Scientist: The target is UPF0235 protein A7E75_03995 from Desulfuromonadales: MSGCLTPSDAGVLLDIHVQPRASRNELAGLQGDCLKLRLTSPPVEGAANKACREFIAKLLGVAKSRVTLVSGDKSRHKRLLIEGMTVEEVRSVLS

The starting binder is a nanobody: QVQLVESGGGLVQAGDSLTLSCAASGRGFSRLNSGWFRQHPGKEREFVASITRIFGNTYYADSVKGRFTISRDDVKNMVYLQMNSLKPEDTAVYYCAARRKVLPVTKAEEWDYWGQGTQVTVSS

Computed backbone of the complex, before any changes:
């Protein structure tokens, strides 16, 4: 599913919808233009943002420093930049 | 390049328990989701259970939920299927499977690596 991935000069932009305070951490699927992610973290923007970056870094097998939040600090809809990867590399992991 | 070998199948009585094991060899097992499928005589392979590499989430077919438990040991590169309260309907060849992509799926054609299968026969 390519709707959640956008090429960028530094890597790939990934669009995520985060459901905080879930009963468990879970990849909930691809829906439209977002990767859906359930996290146990509280719904405070800092906690969800940190958890999201850590989870995506672990998922892709990259250092956390290569995953940055570019928008959505206060929103459940977040956009992350993954440095040094291509859309095809990220897609091969996700879908 | 992962190779999967199942063991632990056999003949048991209805109500018995049995543990299937799947030994994975090759690099990269820890980066794969794992699962079990089964194939009844004359039927297509059907989903039994899976466990994700991220978070260890488990998923079960309705027909086995509550009776079967999947687990994995990334140190030993093993996947297990504990089967309790076995019924004659559970008779099948059981296959270990693995998948590179992270999202959990139940369709056999979405899985990348397969073992040779192990027969489980449950007599009434």

Numbering each chain sequentially, without an antibody scheme, where do they meet?

Colleague: The binder's CDR2 loop lies against the target's Arg24, Asn25 and Glu26 and the helical Phe55, Lys58 and Leu59. CDR3 reaches the target's Leu27, Gly29, Leu30, Leu59 and the chain end, Val93 to Ser95. The structures are models, and every effect on binding is predicted from them, not measured.

Scientist: The first round makes binder substitutions Phe55Tyr, Thr58Pro and Lys101Thr. Phe55 packs against the target's Asn25, Glu26 and Phe55, Thr58 grazes its Arg24, and Lys101 touches its Ser95 and hydrogen-bonds to that backbone. Do they strengthen binding?

Colleague: No, predicted binding gets weaker, with no reliable pose. Threonine may be too short to replace lysine's contacts, but any of the three could be responsible.

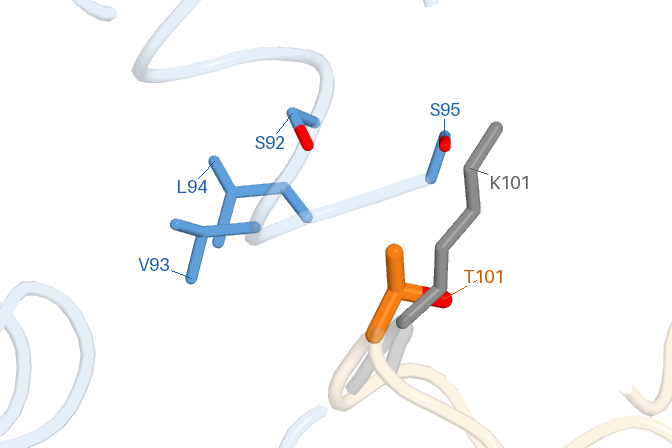
Lys101Thr beside target Ser92 to Ser95, with the old side chain gray, the new one orange and the target blue. Throughout, dashed lines are the polar contacts of just the one model drawn; the text goes by what most predictions agree on, which may be fewer bonds.

Scientist: Back on the starting design, take Thr58Val and Tyr59Lys. Thr58 skims the target's Arg24, and Tyr59 hydrogen-bonds to its Glu26. Do they damage the interface?

Colleague: Yes, binding likely suffers, and the placement is uncertain. Lysine complements glutamate's charge, but may be too flexible to replace a hydroxyl held on a rigid ring.

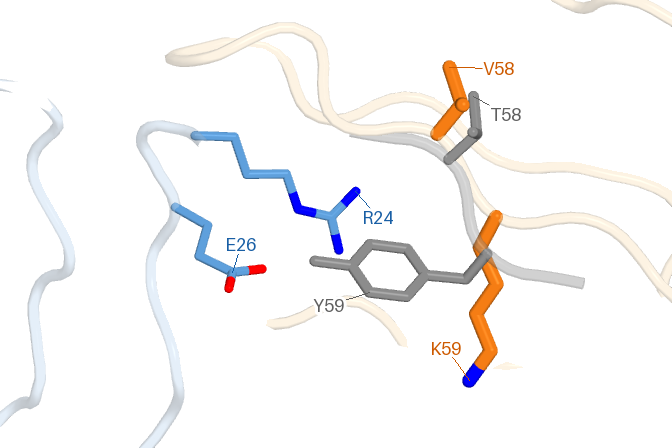
Tyr59Lys and Thr58Val near target Arg24 and Glu26.

Scientist: Next are Asn57Pro and Arg100Lys. Asn57 rests on the target's Arg24 and hydrogen-bonds to its Asn25 backbone, while Arg100 brushes its Val93. Is this variant worse at binding?

Colleague: Yes, it's predicted to be worse, without a dependable pose. Proline cannot donate hydrogen bonds and restricts the loop, making it the likelier cause.

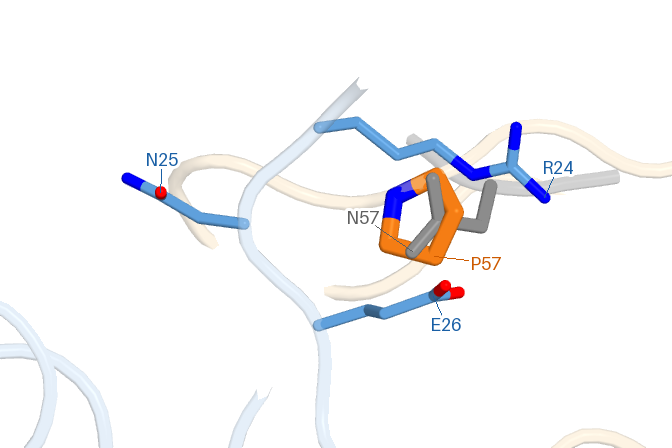
Asn57Pro with target Arg24, Asn25 and Glu26.

Scientist: Lys101 bonds to the target's Ser95, and Leu103 packs against its Leu27, Gly29 and Leu30. Do Lys101Leu and Leu103Ile strengthen binding?

Colleague: No, modelled binding weakens, and no clear pose emerges. Position 101 loses its polar tip, and isoleucine, branching nearer the backbone, may fit differently.

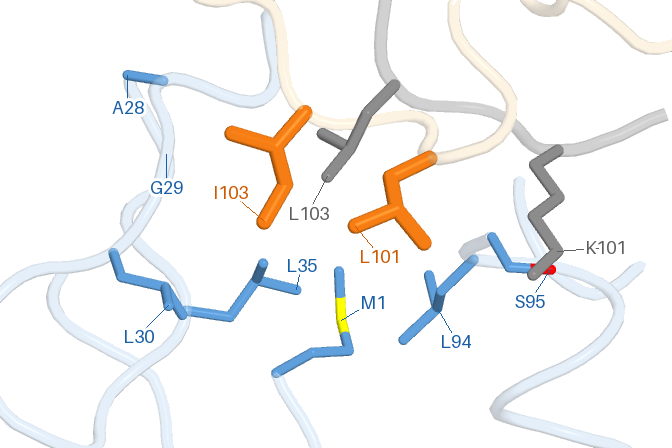
Leu103Ile and Lys101Leu near target Gly29, Leu30, Leu94 and Ser95.

Scientist: Arg53 hydrogen-bonds to the target's Leu59 backbone, and the binder's Phe55 meets the target's Asn25, Glu26 and Phe55. Do Arg53Glu and Phe55Gln harm the interface?

Colleague: Yes, binding likely suffers, and the pose is unresolved. Glutamate cannot donate arginine's bond, and glutamine gives up the aromatic packing. Either might matter.

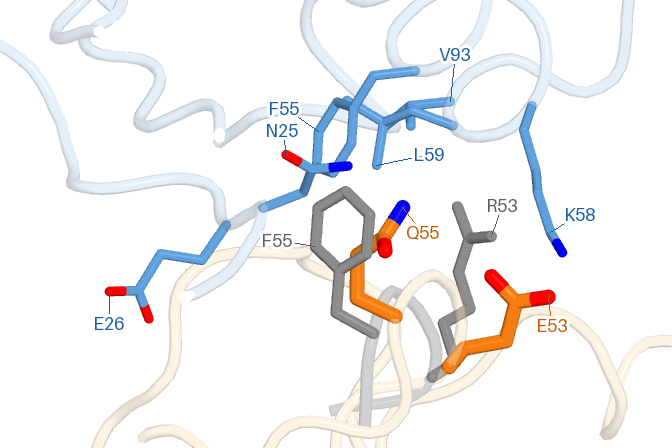
Phe55Gln and Arg53Glu near target Asn25, Glu26, Phe55 and Leu59.

Scientist: Phe55Tyr and Thr58Pro return, now with Gly56Leu. Phe55 has those same partners, Thr58 grazes the target's Arg24, and Gly56 has no steady contact. Is this variant worse?

Colleague: No, it's predicted to be better, and becomes the best design so far. Tyr55 packs against the target's Asn25 and Phe55, and the Pro58 backbone hydrogen-bonds to its Arg24. Leu56 finds no lasting partner. Proline may hold the loop in a useful shape. The contrast with the first round suggests that Lys101Thr hurts, Gly56Leu helps, or both.

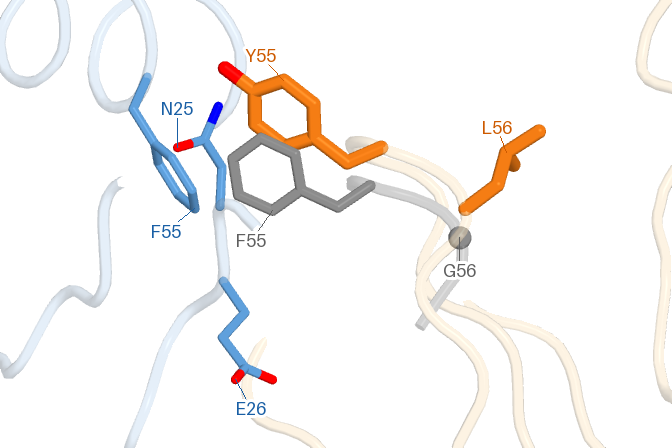
Phe55Tyr and Gly56Leu near target Asn25, Glu26 and Phe55.

Scientist: Keeping those three, add Ile54Arg and Leu103Pro. Ile54 sits against the target's Lys58 and Leu59, and Leu103 against its Leu27, Gly29 and Leu30. Does binding strengthen?

Colleague: No, predicted binding is far weaker, with no trustworthy pose. Arginine would bring positive charge beside a lysine, and proline shortens a hydrophobic contact while constraining CDR3.

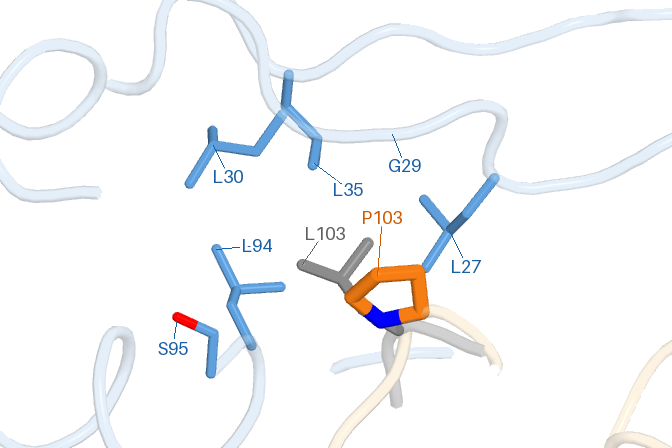
Leu103Pro, laid onto the earlier design's pose, near target Leu27, Gly29 and Leu30.

Scientist: Val102 nestles among the target's Leu27, Leu59, Val93 and Leu94, pairing backbones with Val93. Pro104 has no consistent contact. Do Val102Leu and Pro104Ala damage the interface?

Colleague: Yes, binding likely suffers badly, and the placement is unclear. Leucine may overfill valine's pocket, though alanine could also alter the loop.

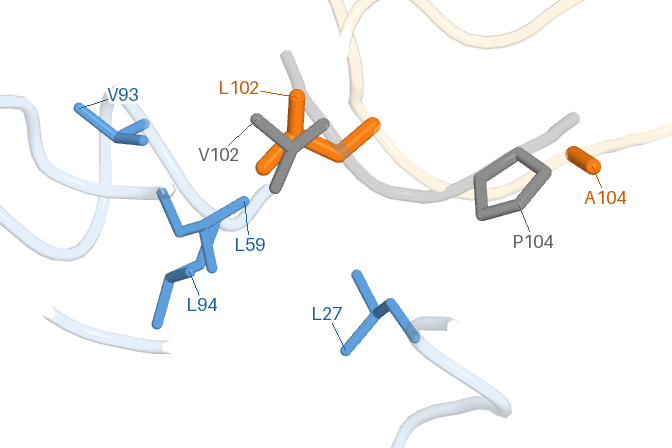
Val102Leu and Pro104Ala near target Leu27, Leu59, Val93 and Leu94.

Scientist: Ile54 packs against the target's Lys58 and Leu59, and Tyr59 bonds to its Glu26. Is the Ile54Thr and Tyr59Phe variant worse?

Colleague: Yes, far worse in the prediction, with no settled pose. Threonine offers less hydrophobic surface, and phenylalanine lacks the hydroxyl, so both contacts may weaken.

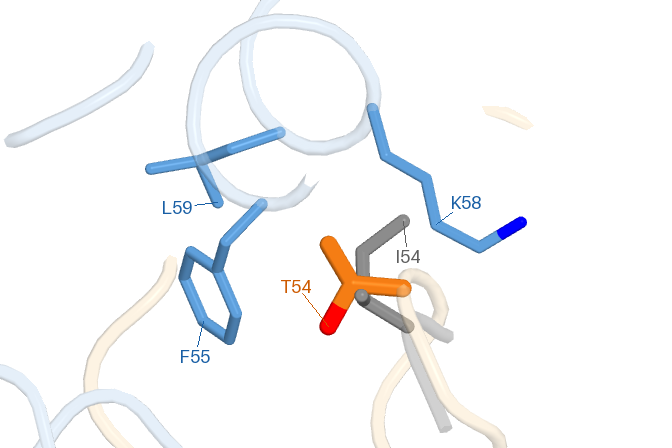
Ile54Thr beside target Phe55, Lys58 and Leu59.

Scientist: Now Tyr59Phe comes with Pro104Leu. Tyr59 has its bond to the target's Glu26, and Pro104 has no steady partner. Do they strengthen binding?

Colleague: No, computed binding gets much weaker, and the pose is unreliable. Two losses sharing Tyr59Phe point toward the hydroxyl, although neither isolates it.

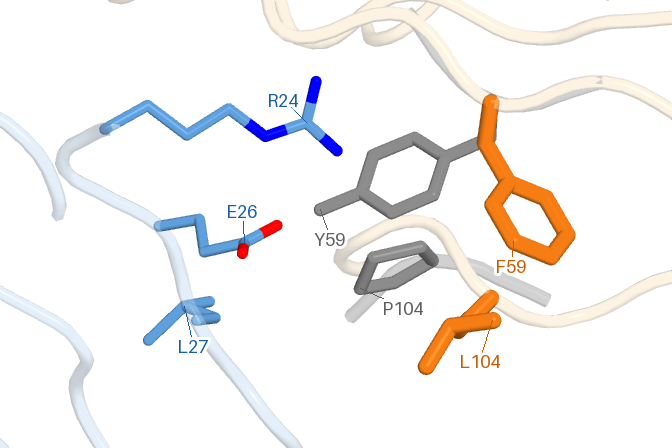
Tyr59Phe and Pro104Leu, laid onto the earlier design's pose, near target Arg24, Glu26 and Leu27.

Scientist: Consider Ile54Leu, Lys101Thr and Pro104Phe. Ile54 contacts the target's Lys58 and Leu59, Lys101 its Ser95, and Pro104 nothing consistently. Do they hurt the interface?

Colleague: Yes, binding likely suffers heavily, with no convincing pose. Lys101Thr again appears in a weaker design, so it is a suspect, but the effects can't be separated here.

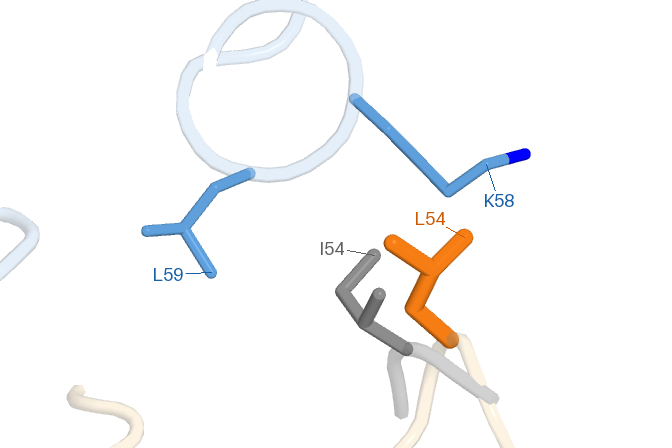
Ile54Leu, laid onto the earlier design's pose, beside target Lys58 and Leu59.

Scientist: This round pairs Ile54Leu with Arg53Trp. Ile54 lies on the target's Lys58 and Leu59, and Arg53 bonds to that leucine's backbone. Is this variant worse?

Colleague: No, it's modelled as better, and is the new best design so far. Trp53 packs against the target's Leu59, and Leu54 against its Phe55, Lys58 and Leu59. The binder's Arg31, in CDR1, takes over bonding to the Leu59 backbone. The pair probably covers more of the helix without sacrificing a polar contact.

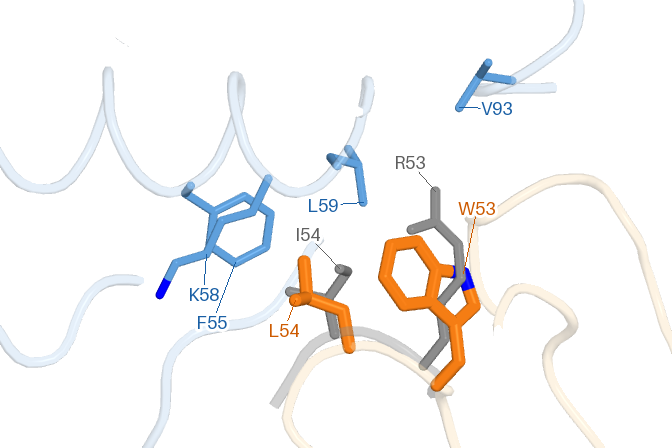
Ile54Leu and Arg53Trp near target Phe55, Lys58, Leu59 and Val93.

Scientist: With that pair retained, take Tyr55Arg, Val102Ala and Leu103Gly. Tyr55 meets the target's Asn25 and Phe55, and Val102 fills its hydrophobic pocket. Leu103 touches the target's Leu27, Gly29, Leu30 and Ser95, pairing backbones with Leu94. Does binding strengthen?

Colleague: No, it's expected to be far weaker, and no firm pose appears. Losing a ring and shrinking two hydrophobic side chains probably strips packing from both loops.

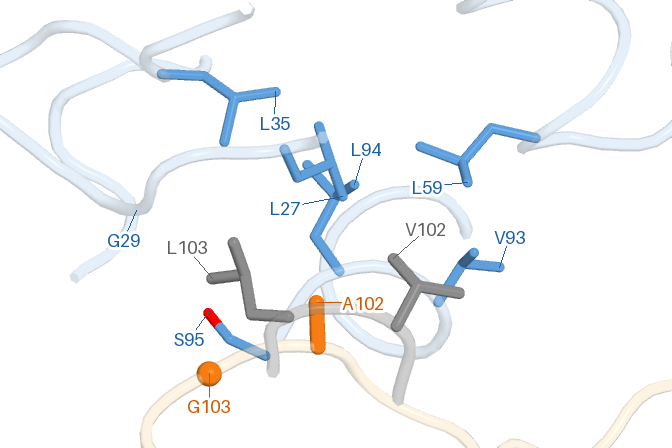
Val102Ala and Leu103Gly, laid onto the earlier design's pose, near target Leu27, Leu59, Val93 and Leu94.

Scientist: Tyr59 bonds to the target's Glu26, and Lys101 touches and bonds to its Ser95. Do Tyr59Val and Lys101Ser damage the interface?

Colleague: Yes, binding likely suffers greatly. Ser101 keeps a bond to the target's Ser95 backbone, but Val59 loses Glu26 and only grazes Arg24. The binder's Val102 also stops packing against the target's Val93 and Leu94. Apparently, keeping the Ser95 bond is not enough.

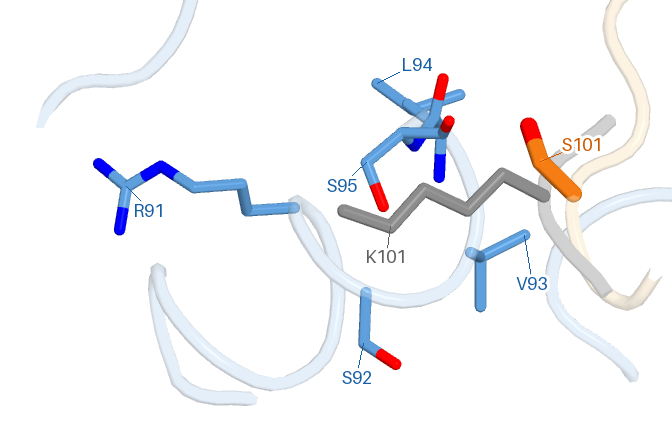
Lys101Ser beside target Arg91 to Ser95.

Scientist: Next come Lys101Gly and Pro104Phe. Lys101 holds the target's Ser95, and Pro104 now brushes its Leu27. Is this variant worse?

Colleague: No, it's predicted to be better, making it the best design so far. Gly101 only skims the target's Val93 and Ser95, and Phe104 has no stable contact. However, the binder's Val102 and Leu103 both gain backbone hydrogen bonds with the target's Ser95, while Leu103 leaves Gly29. Glycine may permit a loop shape that threonine, leucine and serine don't, though Phe104 could contribute.

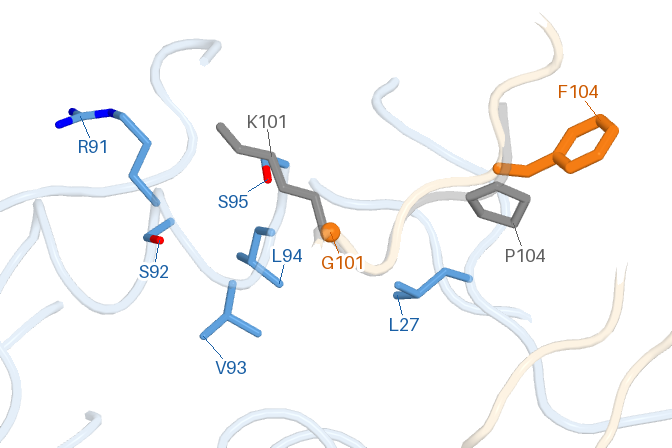
Lys101Gly and Pro104Phe near target Leu27 and Arg91 to Ser95.

Scientist: Building on that, take Leu54Gly, Gly101Asp and Leu103Phe. Leu54 packs against the target's Lys58 and Leu59, and Gly101 skims its Val93 and Ser95. Leu103 rests on the target's Leu94 and Ser95, with a backbone bond to the latter. Do they strengthen binding?

Colleague: No, predicted binding is far weaker, with no credible pose. Glycine removes the helix packing, aspartate may be repelled by the target's terminal carboxylate, and phenylalanine may crowd its neighbors.

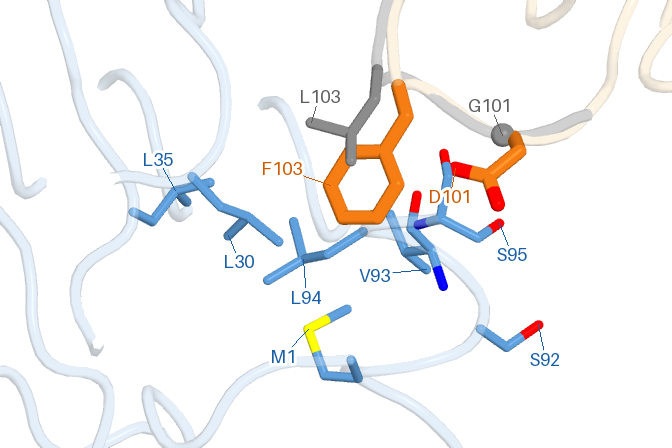
Leu103Phe and Gly101Asp, laid onto the earlier design's pose, near target Leu30 and Val93 to Ser95.

Scientist: Which design is best overall?

Colleague: The one carrying Arg53Trp, Ile54Leu, Phe55Tyr, Gly56Leu, Thr58Pro, Lys101Gly and Pro104Phe. It has a confidently modelled interface and is predicted to bind far better than the start: QVQLVESGGGLVQAGDSLTLSCAASGRGFSRLNSGWFRQHPGKEREFVASITWLYLNPYYADSVKGRFTISRDDVKNMVYLQMNSLKPEDTAVYYCAARRGVLFVTKAEEWDYWGQGTQVTVSS

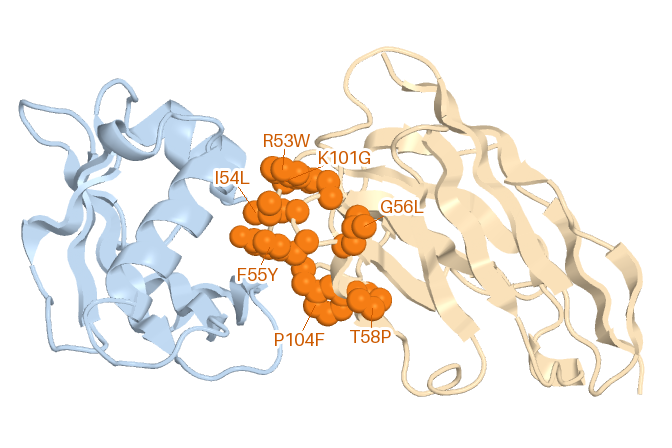
The whole final complex, with the target pale blue, the binder pale orange and side chains that differ from the start as orange spheres.

Scientist: What does this target want from a binder?

Colleague: The predictions favor hydrophobic cover bordered by hydrogen bonds. In CDR2, that means Trp53 and Leu54 on the helix around the target's Leu59, and an aromatic at binder position 55 against the target's Asn25 and Phe55. The binder's Asn57, Pro58 and Tyr59 bond to the target's Asn25, Arg24 and Glu26 respectively, and Arg31 to its Leu59 backbone.

In CDR3, they favor glycine at 101, valine at 102 in the hydrophobic pocket, and leucine at 103, with the backbones of the last two and Arg99 bonding to the target's Ser95.

They disfavor replacing the binder's Tyr59, Val102 or Leu103, putting proline at 57, or making 54 tiny, polar or charged. Since substitutions always come in groups, these preferences for individual positions remain inferences.